# A minibinder for diguanylate cyclase DosC, one variant at a time

Let us begin with the surface of diguanylate cyclase DosC that the binder covered. It was built mainly from helices, with a short stretch of strand and neighboring loops, and it offered aromatic and aliphatic side chains among several arginines and a lysine.

The target sequence: MRWKGRLIAAGIVVLFNIMRYFYYHVYLDVPFDGSFFLLTAVFLAIAYAGGYQYDRADYLSRRDPLTGAYNRRFLIDYVRKLRLSGHPRYGVVLFDLDDFKEINDTYGHEAGDAVLRDFAETLSDFVGNRGIIARWGGDEFLAIFREADDEFKMYAAEEISARMNTLGYAGGRSIGVSFGIAVASSEGEDLESLVDAADHAMYVNKTGRKSQV

The starting design, a 72-residue minibinder: DEDEDEEENVEELRELARELEEVSDDDDDDDEYVMAEFDALDYIANGGDPEEFEIIRARLLALIAARRAARR

The two are predicted to dock like this:
Amino acid sequence: MRWKGRLIAAGIVVLFNIMRYFYYHVYLDVPFDGSFFLLTAVFLAIAYAGGYQYDRADYLSRRDPLTGAYNRRFLIDYVRKLRLSGHPRYGVVLFDLDDFKEINDTYGHEAGDAVLRDFAETLSDFVGNRGIIARWGGDEFLAIFREADDEFKMYAAEEISARMNTLGYAGGRSIGVSFGIAVASSEGEDLESLVDAADHAMYVNKTGRKSQV
Amino acid sequence: DEDEDEEENVEELRELARELEEVSDDDDDDDEYVMAEFDALDYIANGGDPEEFEIIRARLLALIAARRAARR
């Protein structure tokens, strides 16, 4: 969570109290005592509380409230800035929870919500500092990897498959996970085109329902 | 002049963003990193005035310093 709201509010209080000191204690010659500092502390506490609410609202505006992942709107804007900044290449991985509707129908919406929260956390740990994740749809997640080379599709598919015991387990149960991979060129397709490409390239890998054949 | 200074500012932000990534690990609060990167990318893509550059630069430097201190 950023501190921008709290820092701006505190700065305003500091500026206000500098002006209050000069007006009352220099210009009007009112005696200076410790009550000045007590009132300043009260203003700083109010500024912190108000600044915190602004910072919390800003944080939540970028996040999916259920999972804590970034939301679709933020991801679109993030990728657009990545493209316009001339970033060389980035990778896109679309994830889909194949069993999600069945989990809701069988175990209820709280179980489905737990699966989504747990999967988002596992996916965030998997991606790490190489990129960011977002909830793209009800049971769809996107991961953006900031650096992708010509072999990205191969090693990303290999890494995801190798970690499927972790990625395919959420909310205390095995789940089916499908994924598709696309790479943006240096001249950059937009995100929706890359998501379409990833969707067309989707692999099915189900830990709880893997075919025995 | 202004074009040359803007190009230098852009290159500095790219370098600071790379440096921040290098000193960050998976345990760090990724929201601060992502938002610092987001602001840097926005400046690189759309430009900005010297005040915006200094704010972004100061944020990146502060994050780098904090993460280096945590690592010792």

The binder had three helices, and the second made most of the contacts. All the structures and changes in binding that follow were computed, and none was measured. Each variant was made from the current lead, initially the starting design, and compared with it. Substitutions always refer to the binder.

## 1. Ser24→Asp/Leu41→Met/Ile44→Glu

The backbone of Ser24, in a binder loop, hydrogen-bonded to target Asn129. On the second helix, Leu41 rested against target Lys81 and Leu82, and Ile44 against target Ser85.

The variant ranked worse, so the starting design stayed. Its placement on the target was too uncertain to assign new contacts. Putting a charge in place of hydrophobic Ile44 may have hurt, but so might either companion substitution.

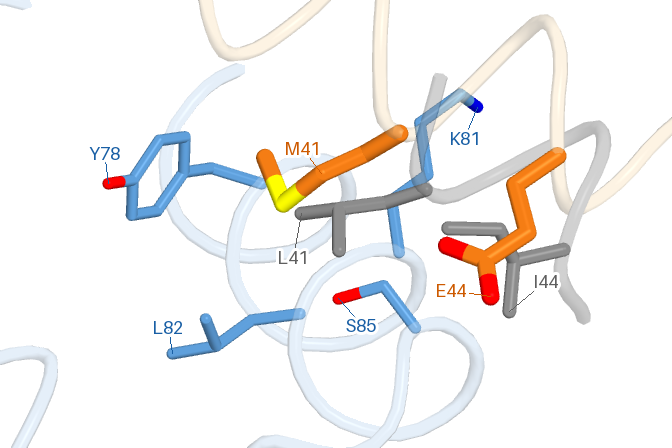
Leu41→Met/Ile44→Glu, with old side chains in gray, new ones in orange, and target Tyr78, Lys81, Leu82 and Ser85 in blue. Each close-up shows one of several predicted models, with close polar atoms joined by dashes; the text counts only contacts that most of the models share.

## 2. Arg14→Tyr/Tyr33→Phe

Arg14 reached from the first helix to hydrogen-bond with the backbone of target Ser85, while Tyr33 had no consistent partner.

This pair was predicted to diminish binding greatly and was dropped. No reliable binding geometry emerged. A rigid tyrosine might not reproduce the bond made by a long, flexible arginine, although the hydroxyl removed at position 33 could also have mattered.

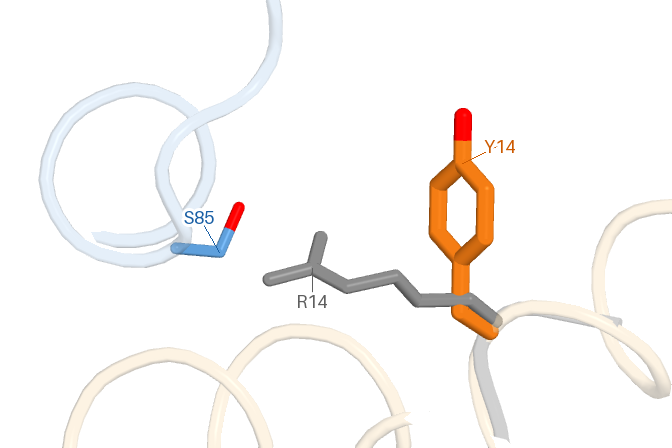
Arg14→Tyr near target Ser85, with the variant laid onto the earlier design's pose.

## 3. Val34→Lys/Asp39→Ala

Val34 nestled against target Tyr70, Phe74 and Ile132, and Asp39 formed a salt bridge with target Arg2.

In silico, the variant underperformed badly and was set aside, with no dependable model of the complex. Chemistry suggested two causes: lysine would bring a charge into a hydrophobic patch, and alanine could not pair with arginine.

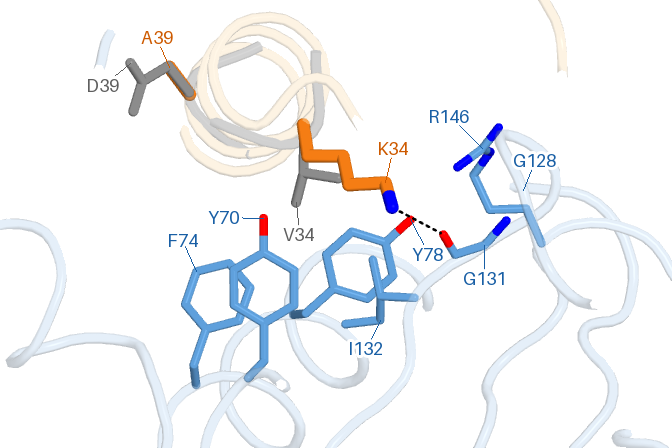
Val34→Lys/Asp39→Ala, with target residues including Tyr70, Phe74, Tyr78 and Ile132.

## 4. Asp30→Asn/Phe38→Tyr/Asp42→Ser

Phe38 lay at the center of the interface, among target Phe74, Asp77, Tyr78 and Lys81. Asp42 formed a salt bridge with that lysine, and Asp30 made no lasting contact.

The variant ranked better and became the current lead. Tyr38 kept the ring's packing and added hydrogen bonds to target Asp77 and Lys81. Ser42 still touched the lysine, without the salt bridge, and Asn30 remained free. The tyrosine hydroxyl was a plausible source of the gain, though it was never tested alone.

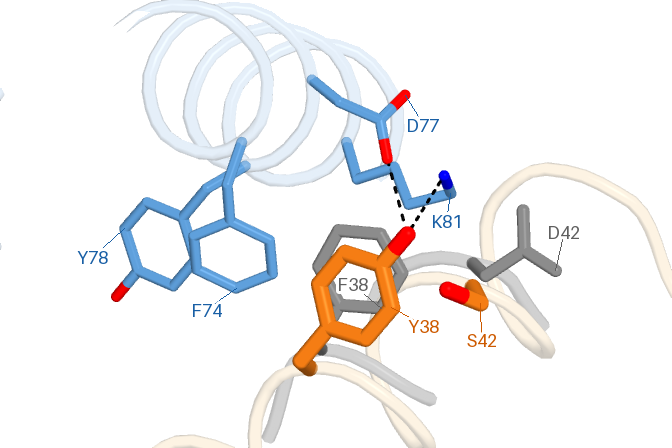
Phe38→Tyr/Asp42→Ser beside target Phe74, Asp77, Tyr78 and Lys81.

## 5. Asp26→Gln/Asp39→Tyr/Leu41→Asp

Loop residue Asp26 lay against target Gly128. Asp39 paired with target Arg2, and Leu41 covered target Lys81 and Leu82.

Predicted binding diminished sharply, and the current lead stood. The variant could not be placed with confidence. Aspartate probably made a poor replacement for leucine's nonpolar surface, even beside a lysine, and position 39 had again given up its charge.

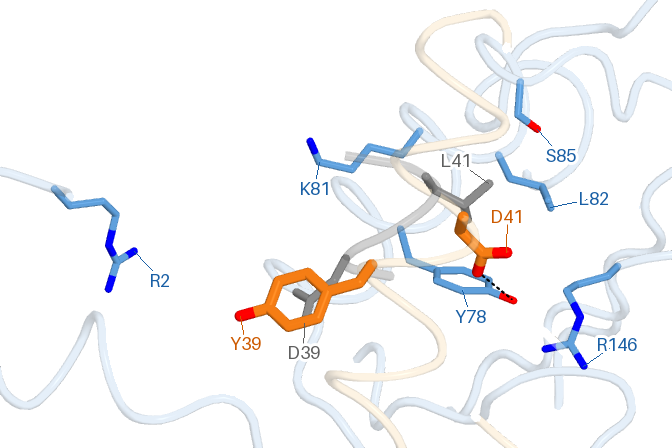
Asp39→Tyr/Leu41→Asp, with target residues including Arg2, Lys81 and Leu82.

## 6. Glu21→Lys/Asp31→Phe/Tyr38→Ala

Glu21 sat near the like charge of target Glu147. Asp31 had many target partners: salt bridges with Arg62 and Arg63, hydrogen bonds to Tyr70 and the Met1 backbone, and packing against Tyr59. Binder Tyr38 filled the central site.

The combination ranked far worse and was discarded, its position on the target unresolved. Any relief of repulsion at position 21 was presumably outweighed by losing the acid at 31, the ring at 38, or both.

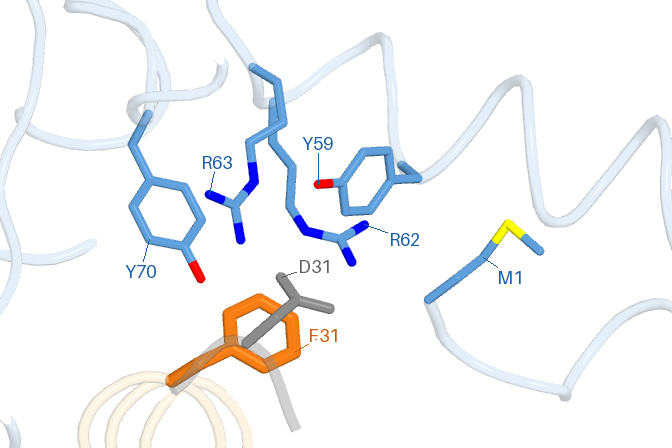
Asp31→Phe, laid onto the earlier design's pose, among target Met1, Tyr59, Arg62, Arg63 and Tyr70.

## 7. Asp39→Gln/Ser42→Asp

Asp39 held its salt bridge to target Arg2, while Ser42, here returned to the original aspartate, leaned on target Lys81.

This variant underperformed in silico and was not kept. Asp42 regained its salt bridge, but Gln39 let go of the target. Elsewhere, binder Asn30, Tyr33 and Val34 gained contacts, and Asp31 lost its packing against target Tyr59. One reading was that the charge pair at 39 was worth more than the one at 42, which fitted the earlier losses with alanine and tyrosine at 39.

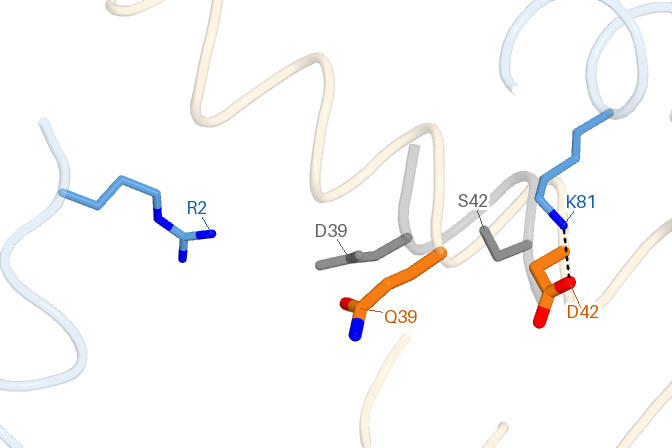
Asp39→Gln/Ser42→Asp with target Arg2 and Lys81.

## 8. Asn46→Asp/Arg59→Glu

Asn46 only grazed target Lys81. Arg59, on the binder's third helix, stood close to another positive charge, target Arg2.

Together the substitutions were predicted to boost binding, and both were carried forward. Asp46 formed salt bridges with target Arg80 and Lys81, as did Glu59 with target Arg2. Binder Tyr33, Ser42 and Ala45 gained contacts too, although Asp31 lost its bridge to target Arg62. Better charge matching was the likely reason, with a repulsion turned into an attraction, but the shares of the two substitutions could not be separated.

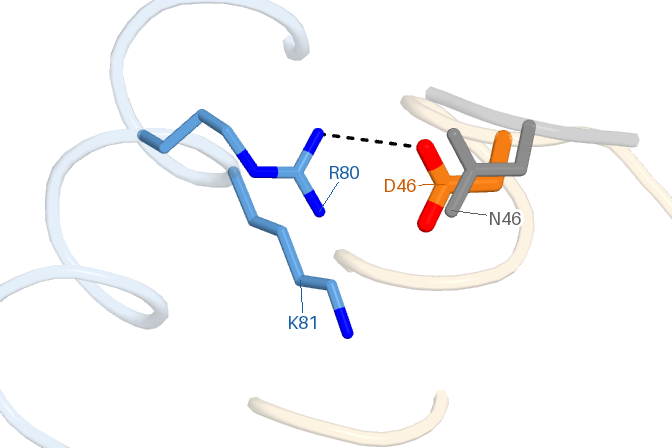
Asn46→Asp beside target Arg80 and Lys81.

## 9. Ser24→Leu/Tyr33→Leu/Met35→Tyr

By now Ser24 merely brushed target Asn129. Tyr33 lay against target Arg146, and Met35 against target Arg2 and Arg62.

The variant ranked far worse, leaving the current lead in place. Leu24 settled against target Asn129 and Tyr35 added contact with target Tyr70, but Leu33 lost touch with the arginine, and binder Asp31 lost its hydrogen bond to Tyr70. Perhaps the ring at 33 was missed, or the bulkier residue at 35 disturbed its neighbors.

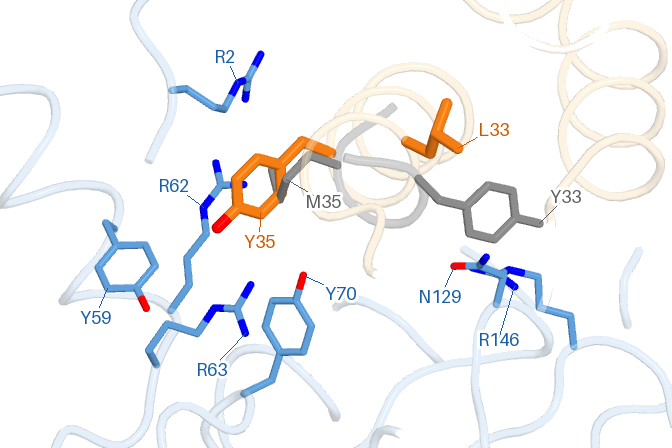
Tyr33→Leu/Met35→Tyr, with target residues including Arg2, Arg62, Tyr70 and Arg146.

## 10. Asp31→Glu/Pro50→Glu

Asp31 had a salt bridge with target Arg63 and a hydrogen bond to target Tyr70. Pro50, in the third helix, had no regular target partner.

This pair outperformed the current lead in silico and replaced it. Glu31 kept the salt bridge, lost the hydrogen bond, and reached target Tyr59 and the backbone of target Met1. Glu50 stayed out of contact. The longer acid may have fitted better, though Glu50 could have contributed through the helix or the overall charge.

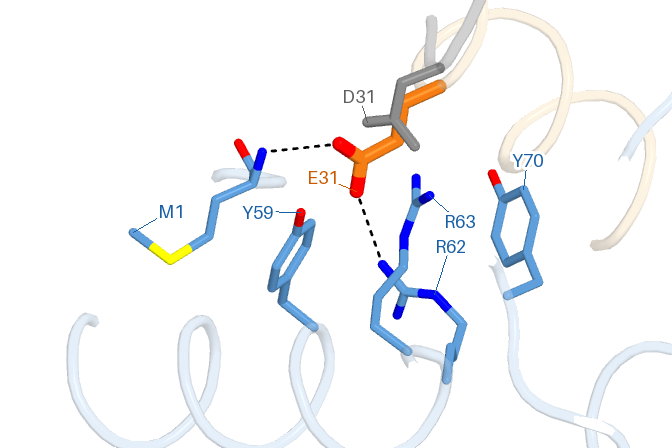
Asp31→Glu among target Met1, Tyr59, Arg62, Arg63 and Tyr70.

## 11. Asp25→Ser/Asp29→Asn

In the binder's acidic loop, Asp25 hydrogen-bonded through its backbone to target Asn129, and Asp29 had no persistent contact.

The ranking hardly moved, and neither substitution was adopted. Ser25 only skimmed target Asn129, and Asn29 found no partner. Apparently these two charges mattered little.

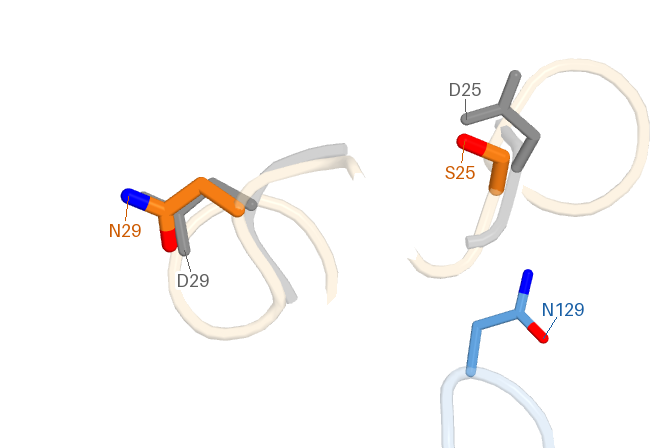
Asp25→Ser/Asp29→Asn near target Asn129.

## 12. Asp1→Ser/Ala17→Leu/Asp25→Ser

Serine at 25 came up again, in different company. Asp25 had its backbone bond to target Asn129, whereas neither Asp1 nor Ala17 engaged the target.

The set was predicted to boost binding, making this variant the current lead. Ser25 kept the backbone bond, and binder Asn30 gained a hydrogen bond to the backbone of target Gly128. Ser1 and Leu17 remained off the interface. A subtle change in the loop or first helix was possible, but contacts at the substituted positions did not explain the gain.

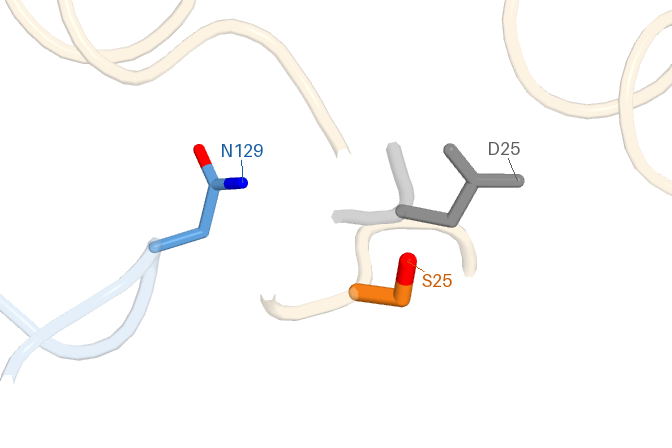
Asp25→Ser next to target Asn129.

## 13. Asp5→Leu/Glu21→Ala

Both positions lay in the first helix, Asp5 without a target partner and Glu21 still near target Glu147.

Predicted binding was essentially unchanged, so the current lead remained. Neither new side chain engaged the target. Removing the like charge brought no evident benefit, suggesting that this repulsion was weak.

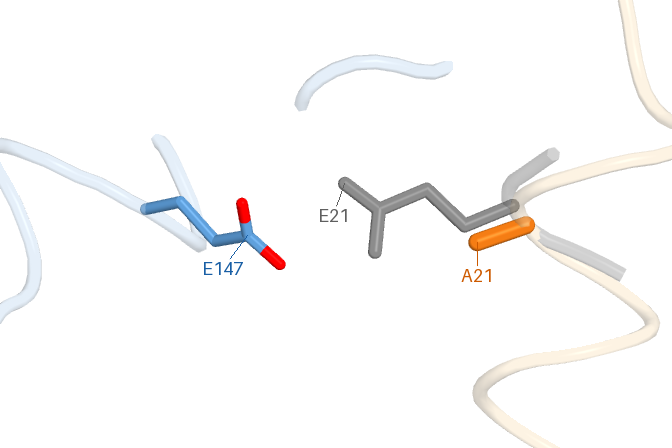
Glu21→Ala near target Glu147.

## 14. Glu8→Ala/Glu54→Gln/Ala62→Val

Glu8 sat in the first helix, and Glu54 and Ala62 in the third, all without sustained target contact.

The variant ranked about level and was not retained. Its new residues were equally uninvolved, so acids without a partner here seemed dispensable.

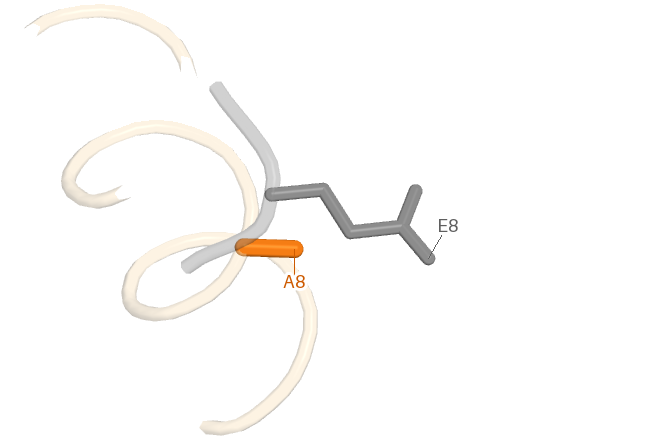
Glu8→Ala, with no target residue close enough to draw.

## 15. Ala36→Val/Tyr43→Ile

Ala36 and Tyr43 belonged to the second helix, but neither consistently touched the target.

In silico the result was a near tie, and the current lead was kept. Val36 and Ile43 gained no contacts. Binder Asn30 lost its hydrogen bond to target Gly128, which suggested that this bond counted for little by itself.

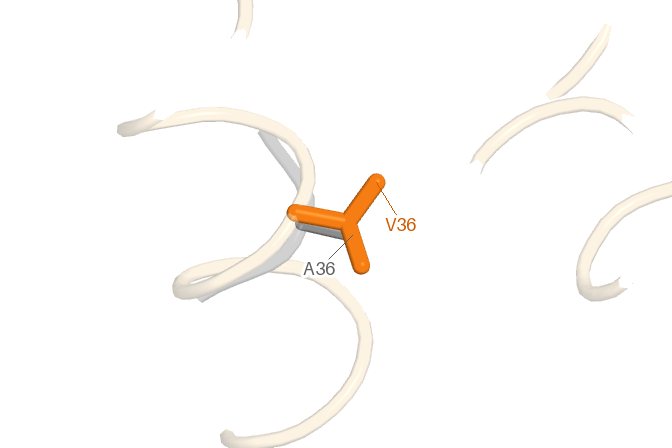
Ala36→Val, with no target residue within drawing distance.

## 16. Asp29→Leu/Glu37→Gln

Asp29 made only glancing contact with target Asn129. Glu37 lay against target Tyr78 and Arg146, hydrogen-bonding to the first and forming a salt bridge with the second.

These substitutions were predicted to diminish binding greatly and were rejected. Gln37 kept the hydrogen bond and still touched the arginine, but lost the salt bridge and the packing against the tyrosine. Leu29 had no partner, and binder Asn30 lost its bond to target Gly128. New bonds from binder Glu21 and Tyr33 to target Arg146 did not compensate. Since position 29 had tolerated asparagine, the missing charge at 37 was the likelier cause, though an effect of leucine could not be excluded.

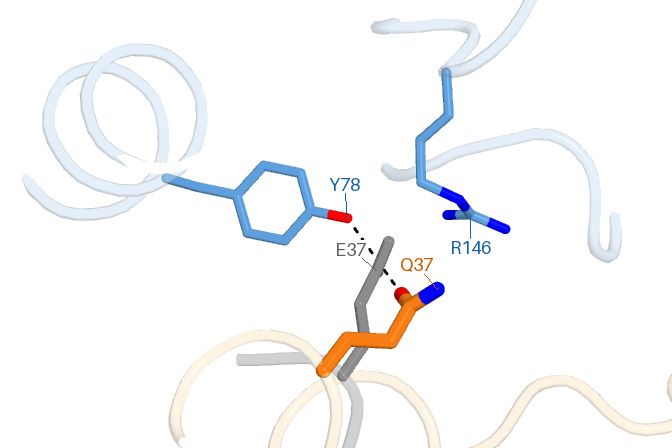
Glu37→Gln with target Tyr78 and Arg146.

## 17. Asp5→Leu/Ala36→Val/Arg72→Gln

None of Asp5, Ala36 and the C-terminal Arg72 had a stable contact with the target.

The variant ranked much the same, and the current lead held. The replacements made no contacts either, in keeping with the earlier neutral variants containing Leu5 and Val36.

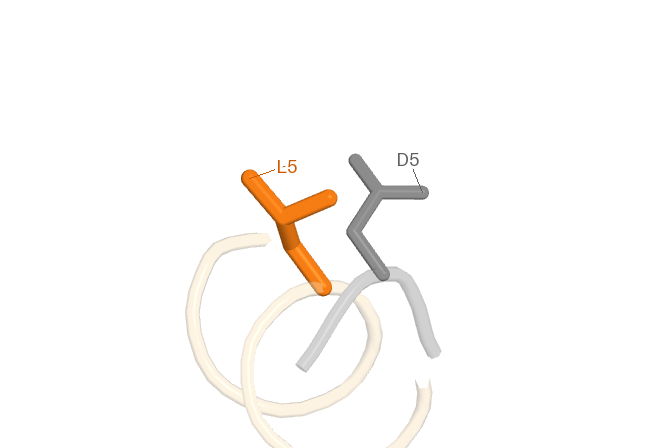
Asp5→Leu, with no target residue near enough to show.

## The resulting design

The best design overall was variant 12, which ranked far better than the start. It carried Asp1→Ser/Ala17→Leu/Asp25→Ser/Asp30→Asn/Asp31→Glu/Phe38→Tyr/Asp42→Ser/Asn46→Asp/Pro50→Glu/Arg59→Glu, and its interface was predicted with confidence.

Its sequence: SEDEDEEENVEELRELLRELEEVSSDDDDNEEYVMAEYDALSYIADGGDEEEFEIIRAELLALIAARRAARR

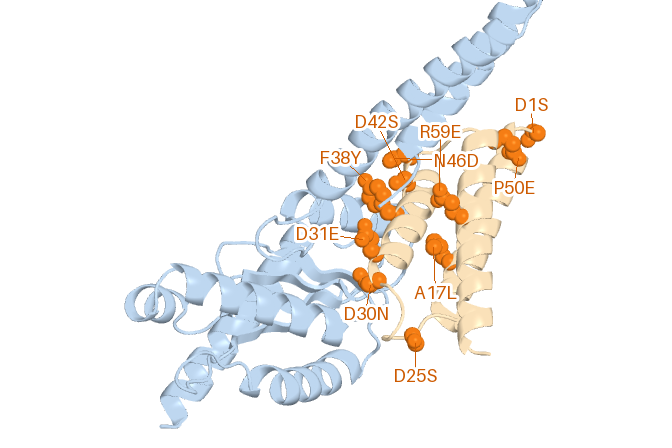
The whole final complex, with the target pale blue, the binder pale orange, and side chains that differ from the start as orange spheres.

## What this target wanted from a binder

So what did the predictions favor? Because substitutions came in groups, the answer at each position remained an inference. The second helix carried the interface, with nonpolar side chains at Val34, Met35, Leu41, Ile44 and Ala45. At position 38, the favored designs had a tyrosine, whose ring met target Phe74 and Tyr78 while it hydrogen-bonded to target Asp77 and Lys81.

Around that strip, the predictions favored binder acids facing the target's basic residues: Glu31 toward Arg63, Glu37 toward Arg146, Asp39 and Glu59 toward Arg2, and Asp46 toward Arg80 and Lys81. Serine sufficed at 42, and the best design retained Arg14 and Tyr33. Many positions off the interface tolerated change.

The predictions argued against putting charges on the nonpolar strip, stripping the rings from positions 33 and 38, and neutralizing the paired acids at 31, 37 and 39, even with a residue as similar as glutamine.